Designing a nanobody against profilin-4

The target is profilin-4 isoform X2 from Clupeocephala, possibly a single domain of it: MDSCPLITDTLTTGKLKAQITHQEAQMFIDAFKYLTIIREQGIFFDEKAFTCVRADRNSIYCKCGDNGLILVKTALFVIVATYNENMYPSVCVEASEKLAEYLREKGK

The starting nanobody, numbered sequentially along the chain, is: QVQLVESGGGLVQAGGSLRLSCAASGSPISDYSMGWYRQAPGKQRELVAAIFRNGETDYADSVKGRFTLSRDNAKNTVYLQMNSLKPEDTAVYYCNVLFNLKYWGQGTQVTVSS

In silico complex, binder last:
């Protein structure tokens, strides 16, 4: 993706999993169990303390300055995307949410 | 900035008990939601118990009913009471602030013999 990387967490990992640790992937999965904690304290990732902008059962959006962290959950995946100052956040959000909708339509 | 030190591990027979301690310094432990994690040889580190700022707790299914997490704000310490220990509970145990994986202590080894 030209505007932001997309990372999925699956039982069978591809090249995208090599960009985050298993512990980080599990942390992102667990974030959806503890939305109140995410809203209050955010997530530390990629040497940045991201603060929560929005969190619900399907989507968590966080920011640290001009950097963003986007998590979108489907039945089988958590889509992980980031953006920086060279990207429009809305483009990264839209791409992540469209991928999630595609996966949900496939039952995933 | 909070610093955390684990202690209380050891060797115990199956069915036995241990109490782990997570001593905090630098900040009041009550300002944080905390978790105990464990890592068995060859396995990924996993969250096994969490205590939230409001005092509520949550547990992994594998330890529910056997492990109890508590917080003593006066001692700035979180405790994990582990009862009815099984060989599969053998791991290095770590405490940390939830959703912050930057720093891990040395952990404390728990070994449960059959």
């Amino acid at each position: 993706m030209d505007s932001c990387p997309l990372i999925t967490d699956t039982l069978t990992t591809g090249k995208l999993k090599a960009q985050i640790t298993h512990q980080e992937a599990q942390m992102f999965i667990d974030a959806f169990k503890y939305l109140t904690i995410i809203r209050e304290q955010g997530i530390f990732f990629d040497e940045k303390a991201f603060t929560c902008v929005r969190a619900d059962r399907n989507s968590i959006y966080c920011k640290c300055g001009d950097n963003g962290l986007i998590l979108v959950k489907t039945a089988l995946f958590v889509i992980v995307a980031t953006y920086n100052e060279n990207m429009y956040p809305s483009v990264c959000v839209e791409a992540s949410e469209k991928l999630a909708e595609y996966l949900r339509e496939k039952g995933k | 900035q909070v610093q955390l030190v684990e202690s209380g591990g050891g060797l115990v027979q199956a069915g036995g008990s241990l109490r782990l301690s997570c001593a905090a310094s630098g900040s009041p432990i009550s300002d944080y939601s905390m978790g105990w994690y464990r890592q068995a040889p060859g396995k990924q580190r996993e969250l096994v118990a969490a205590i939230f700022r409001n005092g509520e707790t949550d547990y992994a299914d594998s330890v529910k009913g056997r492990f109890t997490l508590s917080r003593d704000n006066a001692k700035n310490t979180v405790y994990l009471q582990m009862n009815s220990l099984k060989p599969e509970d053998t791991a290095v145990y770590y405490c940390n602030v939830l959703f912050n994986l930057k720093y891990w202590g040395q952990g404390t080894q728990v070994t449960v013999s059959s």

All structures and binding outcomes here come from prediction, and none has been measured.

1. Basically, F99Y pushes predicted binding downward. The binder's Phe99, in CDR3, nestles among target Met27, Asp30, Ala31, Tyr34, Ile37, Ile38 and Ile43, while its backbone hydrogen-bonds to that of target Phe44. The tyrosine variant cannot be placed with confidence, so we have no new contacts to inspect. My inference is that this largely nonpolar pocket has little room for an added hydroxyl and little to offer it in place of water.

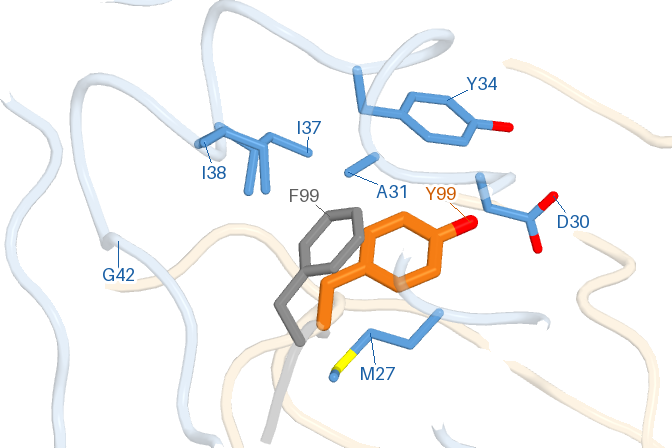
F99Y is shown with the old side chain in gray, the new one in orange and target residues, including Met27, Tyr34 and Ile38, in blue. Each close-up shows one of several predicted models, with close polar atoms joined by dashes; only those that persist from model to model count as bonds in the text.

2. The modeling suggests that F99M loosens binding versus the running best, which is still the starting nanobody. Again no reliable pose emerges. Methionine is hydrophobic, but its thin, flexible chain is probably a poor substitute for a flat ring that meets several pocket walls at once.

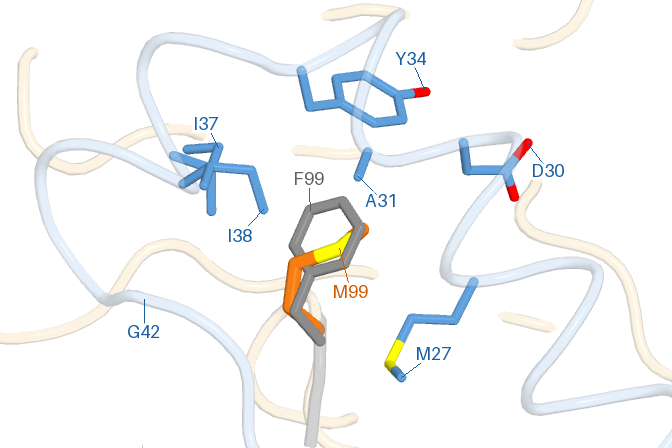
F99M is shown among target residues including Met27, Ala31, Tyr34 and Ile37.

3. K102F is predicted to be detrimental to binding, relative to the running best. Lys102, in the binder's CDR3, lies against target Phe44 and forms a salt bridge with target Glu47. Phenylalanine could in principle stack on that aromatic neighbor, but the variant has no trustworthy placement. A rigid, wholly nonpolar ring may be unwelcome so near a carboxylate, though this design cannot tell us whether the salt bridge itself matters.

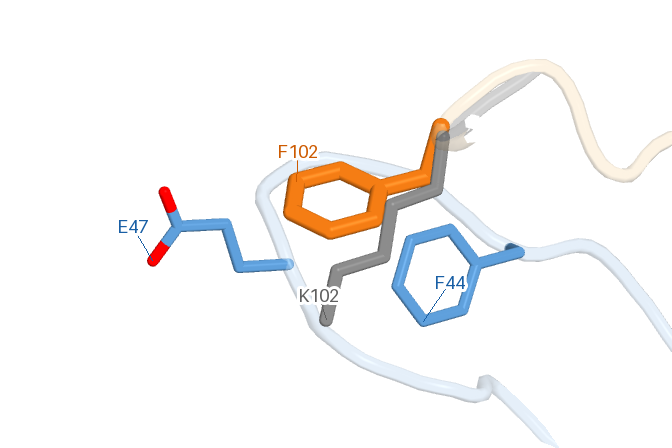
K102F is shown beside target Phe44 and Glu47.

4. The predicted interaction between the target and the F99I variant suffers. The extensive packing of binder Phe99 gives way to an uncertain pose. Isoleucine is shorter and branches close to the backbone, so I suspect it puts bulk at the pocket's mouth without filling the space the ring occupies.

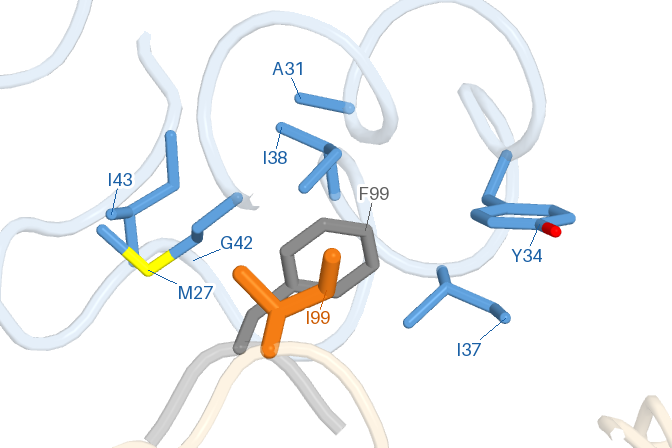
F99I is shown with target residues including Ala31, Ile37, Ile38 and Ile43.

5. For S33A, the model's output is improved binding to the target. Ser33, in the binder's CDR1, rests on target Ile37. Alanine keeps that contact and adds a hydrogen bond from its backbone to target Gln41. A methyl group plausibly suits the neighboring isoleucine better than a hydroxyl does, and may let the main chain settle closer. S33A is carried forward.

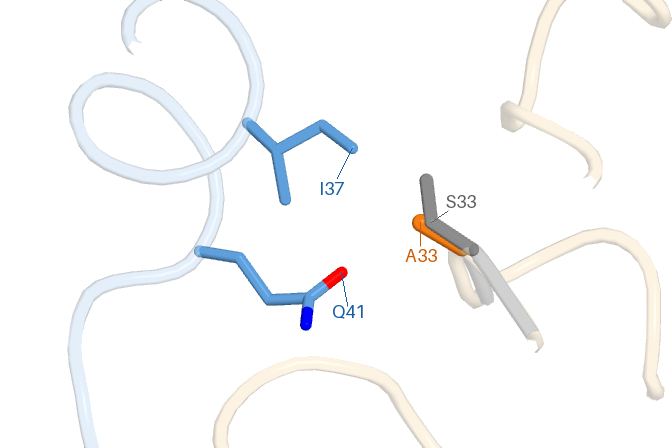
S33A is shown next to target Ile37 and Gln41.

6. Basically, D58N drives computed binding down. In the running best, Asp58 of the binder's CDR2 forms a salt bridge with target Lys33, and both hydrogen-bonds to and leans on target Tyr34. Asparagine has nearly the same shape, but removes the charge and turns an acceptor oxygen into a donor group. That could upset the local hydrogen bonding, but with no dependable pose the cause stays open.

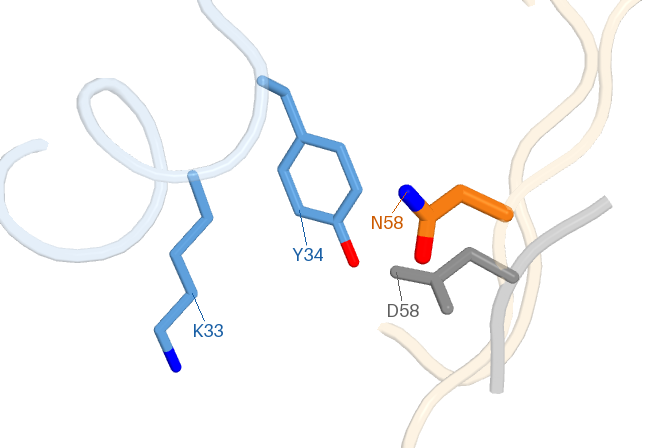
D58N is shown beside target Lys33 and Tyr34.

7. The modeled complex suggests that F52T tightens binding versus the running best. Phe52, in the binder's CDR2, lies against target Tyr34 and Ile37, whereas threonine only grazes that isoleucine. Elsewhere, binder Lys102 gains packing against target Glu47. Losing local contact does not explain a gain, though the large ring may have been keeping the rest of the nanobody from seating well. F52T joins S33A in the running best.

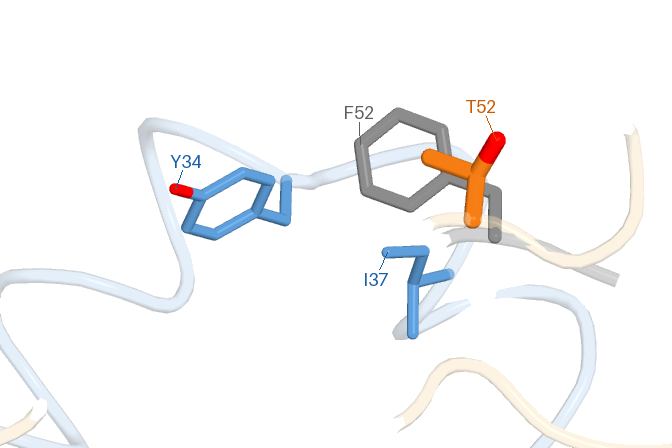
F52T is shown with target Tyr34 and Ile37.

8. D58F is expected to be neutral for binding, relative to the running best. Here binder Asp58 makes only its hydrogen bond to target Tyr34. Phenylalanine trades that for packing against target Tyr34, Thr36 and Ile37, and binder Arg53 picks up contact with target Glu40. The added packing seems to offset the lost polar interaction, so a negative charge is apparently not essential here. With no clear gain, the aspartate stays.

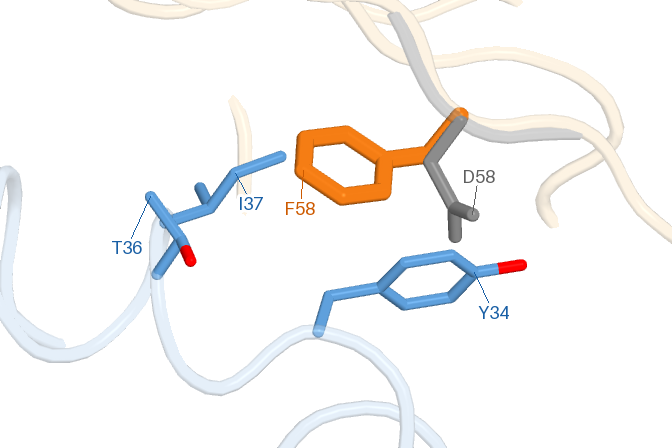
D58F is shown near target Tyr34, Thr36 and Ile37, with the old binder laid onto the new pose.

9. The modeled interaction between the target and the K102R variant benefits. Arginine stays against target Phe44 but gives up the lysine's contacts with target Glu47, salt bridge included. The gains appear at target Gln23, which now hydrogen-bonds to the backbone of binder Leu101 and both hydrogen-bonds to and touches binder Trp104. Meanwhile that leucine loses contact with target Glu24. I read this as an indirect benefit, from a small resettling of CDR3 and the segment after it. K102R is kept.

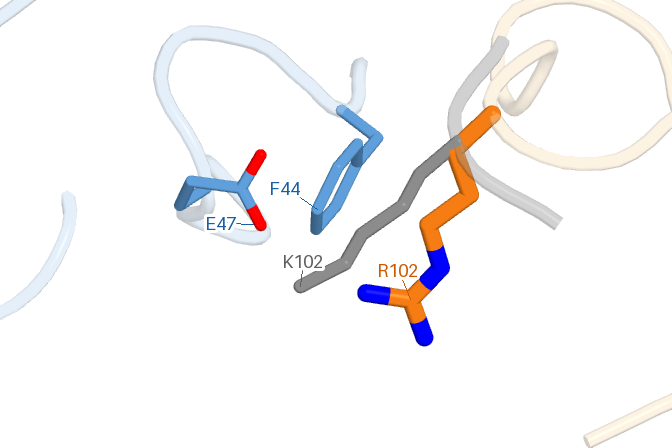
K102R is shown alongside target Phe44 and Glu47.

10. For D58E, the model's output is severely impaired binding. Binder Asp58 hydrogen-bonds to target Tyr34 and rests against it, while glutamate keeps only the packing. The backbone hydrogen bond from binder Leu101 to target Gln23 also disappears. Since phenylalanine gives up the bond to the tyrosine at no net cost, that loss alone is an incomplete explanation. Perhaps the extra methylene strands a charge at the interface without a partner or compensating packing.

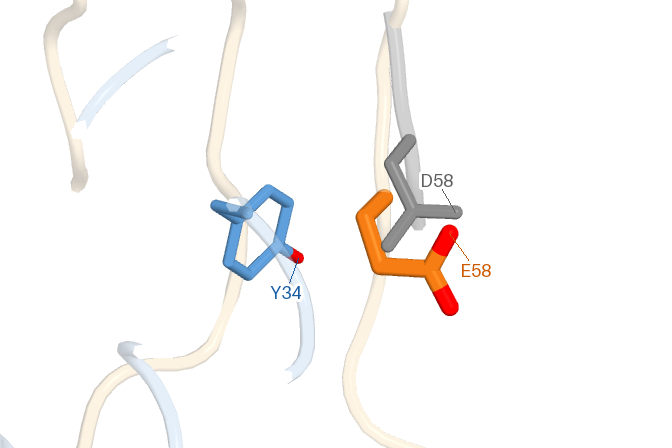
D58E is shown against target Tyr34.

11. Basically, L98A pushes predicted binding upward. Leu98, in the binder's CDR3, engages the target only through a backbone hydrogen bond to target Gln41, and alanine merely brushes target Ile37, Gln41 and Gly42. Elsewhere, binder Ala33 moves its packing from target Ile37 to Gln41, and the binder's framework Gln44 now touches target Gln23 and hydrogen-bonds to its backbone. Against that, binder Thr52 leaves target Ile37, and binder Asp58 loses its hydrogen bond to target Tyr34. Trimming the leucine probably permits a better overall fit. The running best now carries S33A, F52T, L98A and K102R.

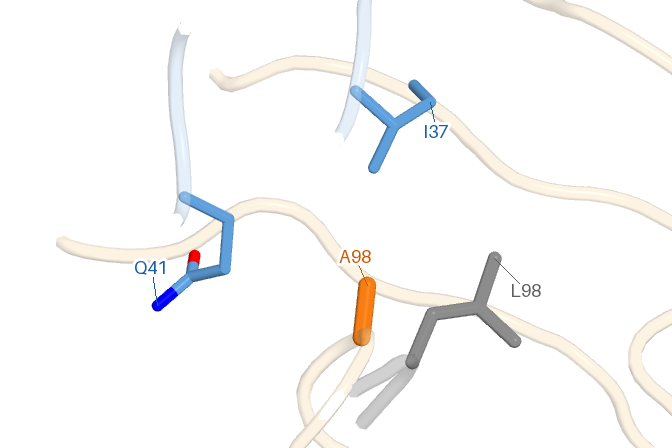
L98A is shown near target Ile37 and Gln41.

12. The modeled complex suggests that A98Y greatly loosens binding versus the running best. Where alanine makes only glancing contact, tyrosine reaches target Asp30, packing against it and hydrogen-bonding to it, while its backbone bonds to target Gln41. But the pose shifts. Binder Tyr32 and Thr52 gain contact with target Gln41 and Ile37 respectively, and binder Asp58 forms a salt bridge with target Lys33. The contacts gained with L98A, from binder Ala33 to target Gln41 and binder Gln44 to target Gln23, are lost. The bulky ring appears to lever the nanobody into a poorer orientation, despite interactions that look attractive individually.

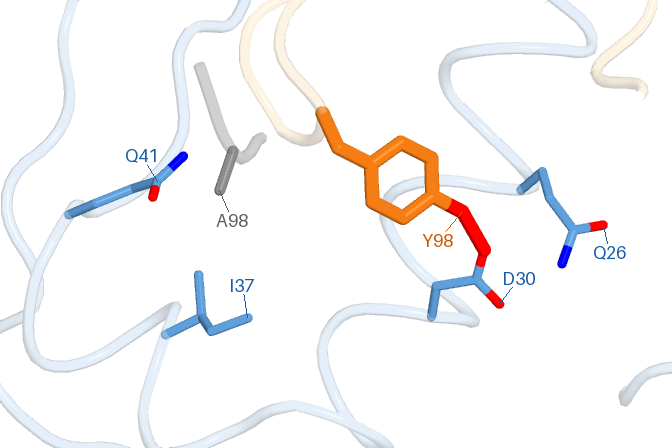
A98Y is shown with target Gln26, Asp30, Ile37 and Gln41.

13. R102T is predicted to be neutral for binding, relative to the running best. Binder Arg102 lies against target Phe44, which threonine scarcely reaches. Evidently neither that packing nor a positive charge is needed in this background, which fits the idea that arginine's earlier benefit is indirect. The arginine is retained.

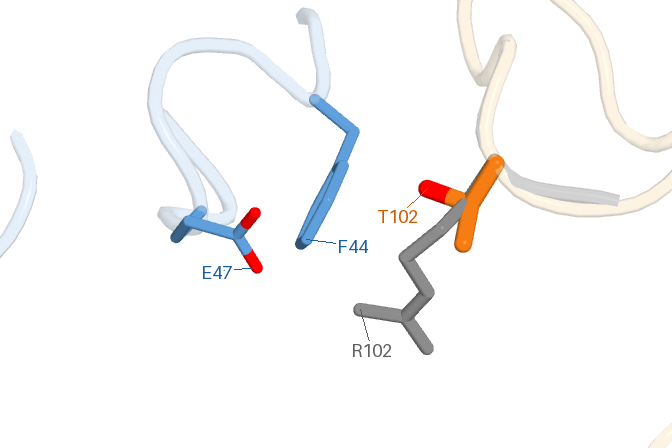
R102T is shown next to target Phe44 and Glu47.

14. The computed interaction between the target and the A33P variant suffers. Binder Ala33 touches target Gln41 and hydrogen-bonds to it through the backbone. Proline contacts both target Ile37 and Gln41, but the hydrogen bond is gone. Proline has no backbone NH to donate and also restricts the loop's conformation, and either effect could outweigh the added packing.

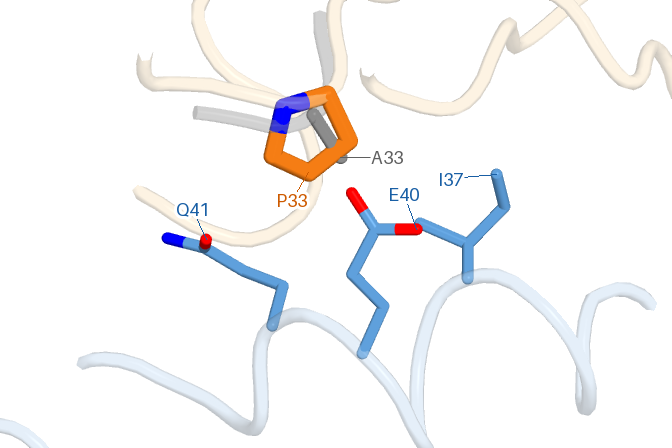
A33P is shown among target Ile37, Glu40 and Gln41.

15. For L101A, the model's output is essentially unaltered binding. Leu101, in the binder's CDR3, lies across target Gln23, Glu24 and Met27, whereas alanine makes no persistent contact. The contacts alone would suggest a penalty, so perhaps leucine earns little on this partly polar stretch of helix. The running best keeps its leucine.

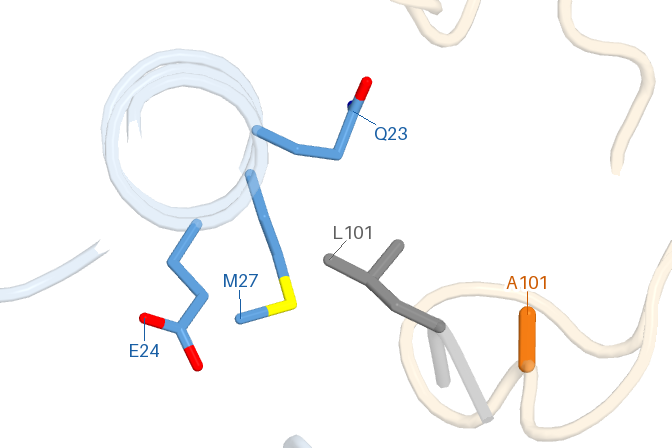
L101A is shown beside target Gln23, Glu24 and Met27.

16. Basically, F99L sends predicted binding downward. Leucine preserves the backbone hydrogen bond with target Phe44 and still meets target Asp30, Ala31, Ile37, Ile38 and Ile43, but it loses the ring's contacts with target Met27 and Tyr34. Binder Ala33 regains contact with target Ile37, which does not make up the difference. Together with tyrosine, methionine and isoleucine, this points to a pocket that prefers the reach and flat, nonpolar shape of phenylalanine.

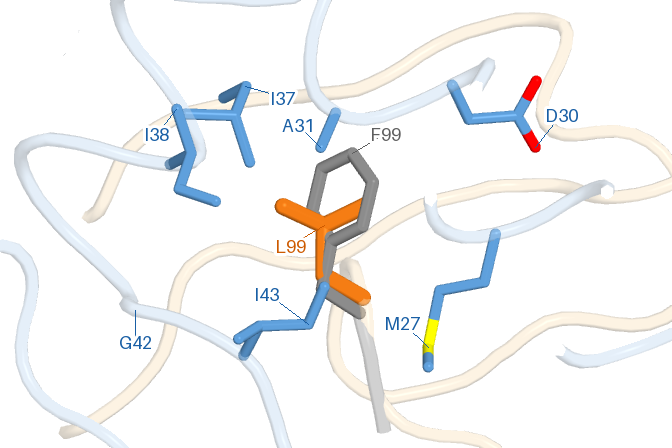
F99L is shown among target residues including Met27, Ala31, Ile38 and Ile43.

The best design overall combines S33A, F52T, L98A and K102R. Its interface is modeled with confidence, and it is predicted to bind far better than the starting nanobody.

Its sequence is: QVQLVESGGGLVQAGGSLRLSCAASGSPISDYAMGWYRQAPGKQRELVAAITRNGETDYADSVKGRFTLSRDNAKNTVYLQMNSLKPEDTAVYYCNVAFNLRYWGQGTQVTVSS

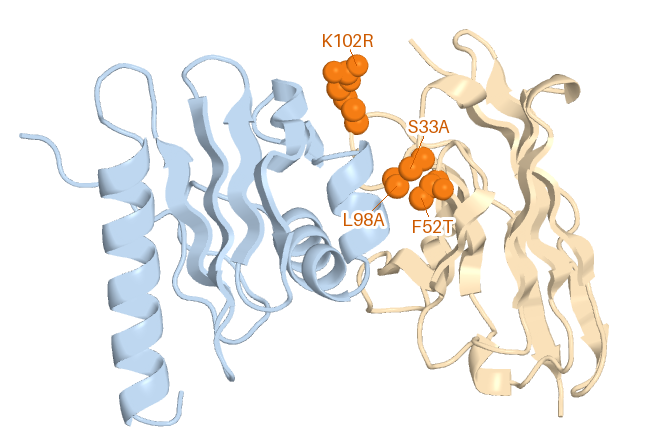
The whole final complex is shown with the target in pale blue, the binder in pale orange and the side chains that differ from the start as orange spheres.

Against this target, the predictions favor a binder anchored by Phe99, with its ring in the pocket lined by target Met27, Ala31, Tyr34, Ile37, Ile38 and Ile43 and its backbone paired with target Phe44. Around that anchor they favor small binder side chains: alanine at 33, with its backbone free to bond to target Gln41, threonine at 52 and alanine at 98. In the final model, binder Arg53 also forms a salt bridge with target Glu40, and the binder's framework Gln44, Arg45 and Leu47 engage the stretch from target His22 to Tyr34, though no change tests these directly.

At binder position 58, beside target Tyr34, the predictions accept aspartate or phenylalanine and disfavor asparagine and especially glutamate. At binder position 102 they prefer arginine to lysine, accept threonine about as well as arginine and disfavor phenylalanine, while position 101 tolerates either leucine or alanine. They also argue against proline at binder position 33, a bulky side chain at 98 and every replacement tried for Phe99.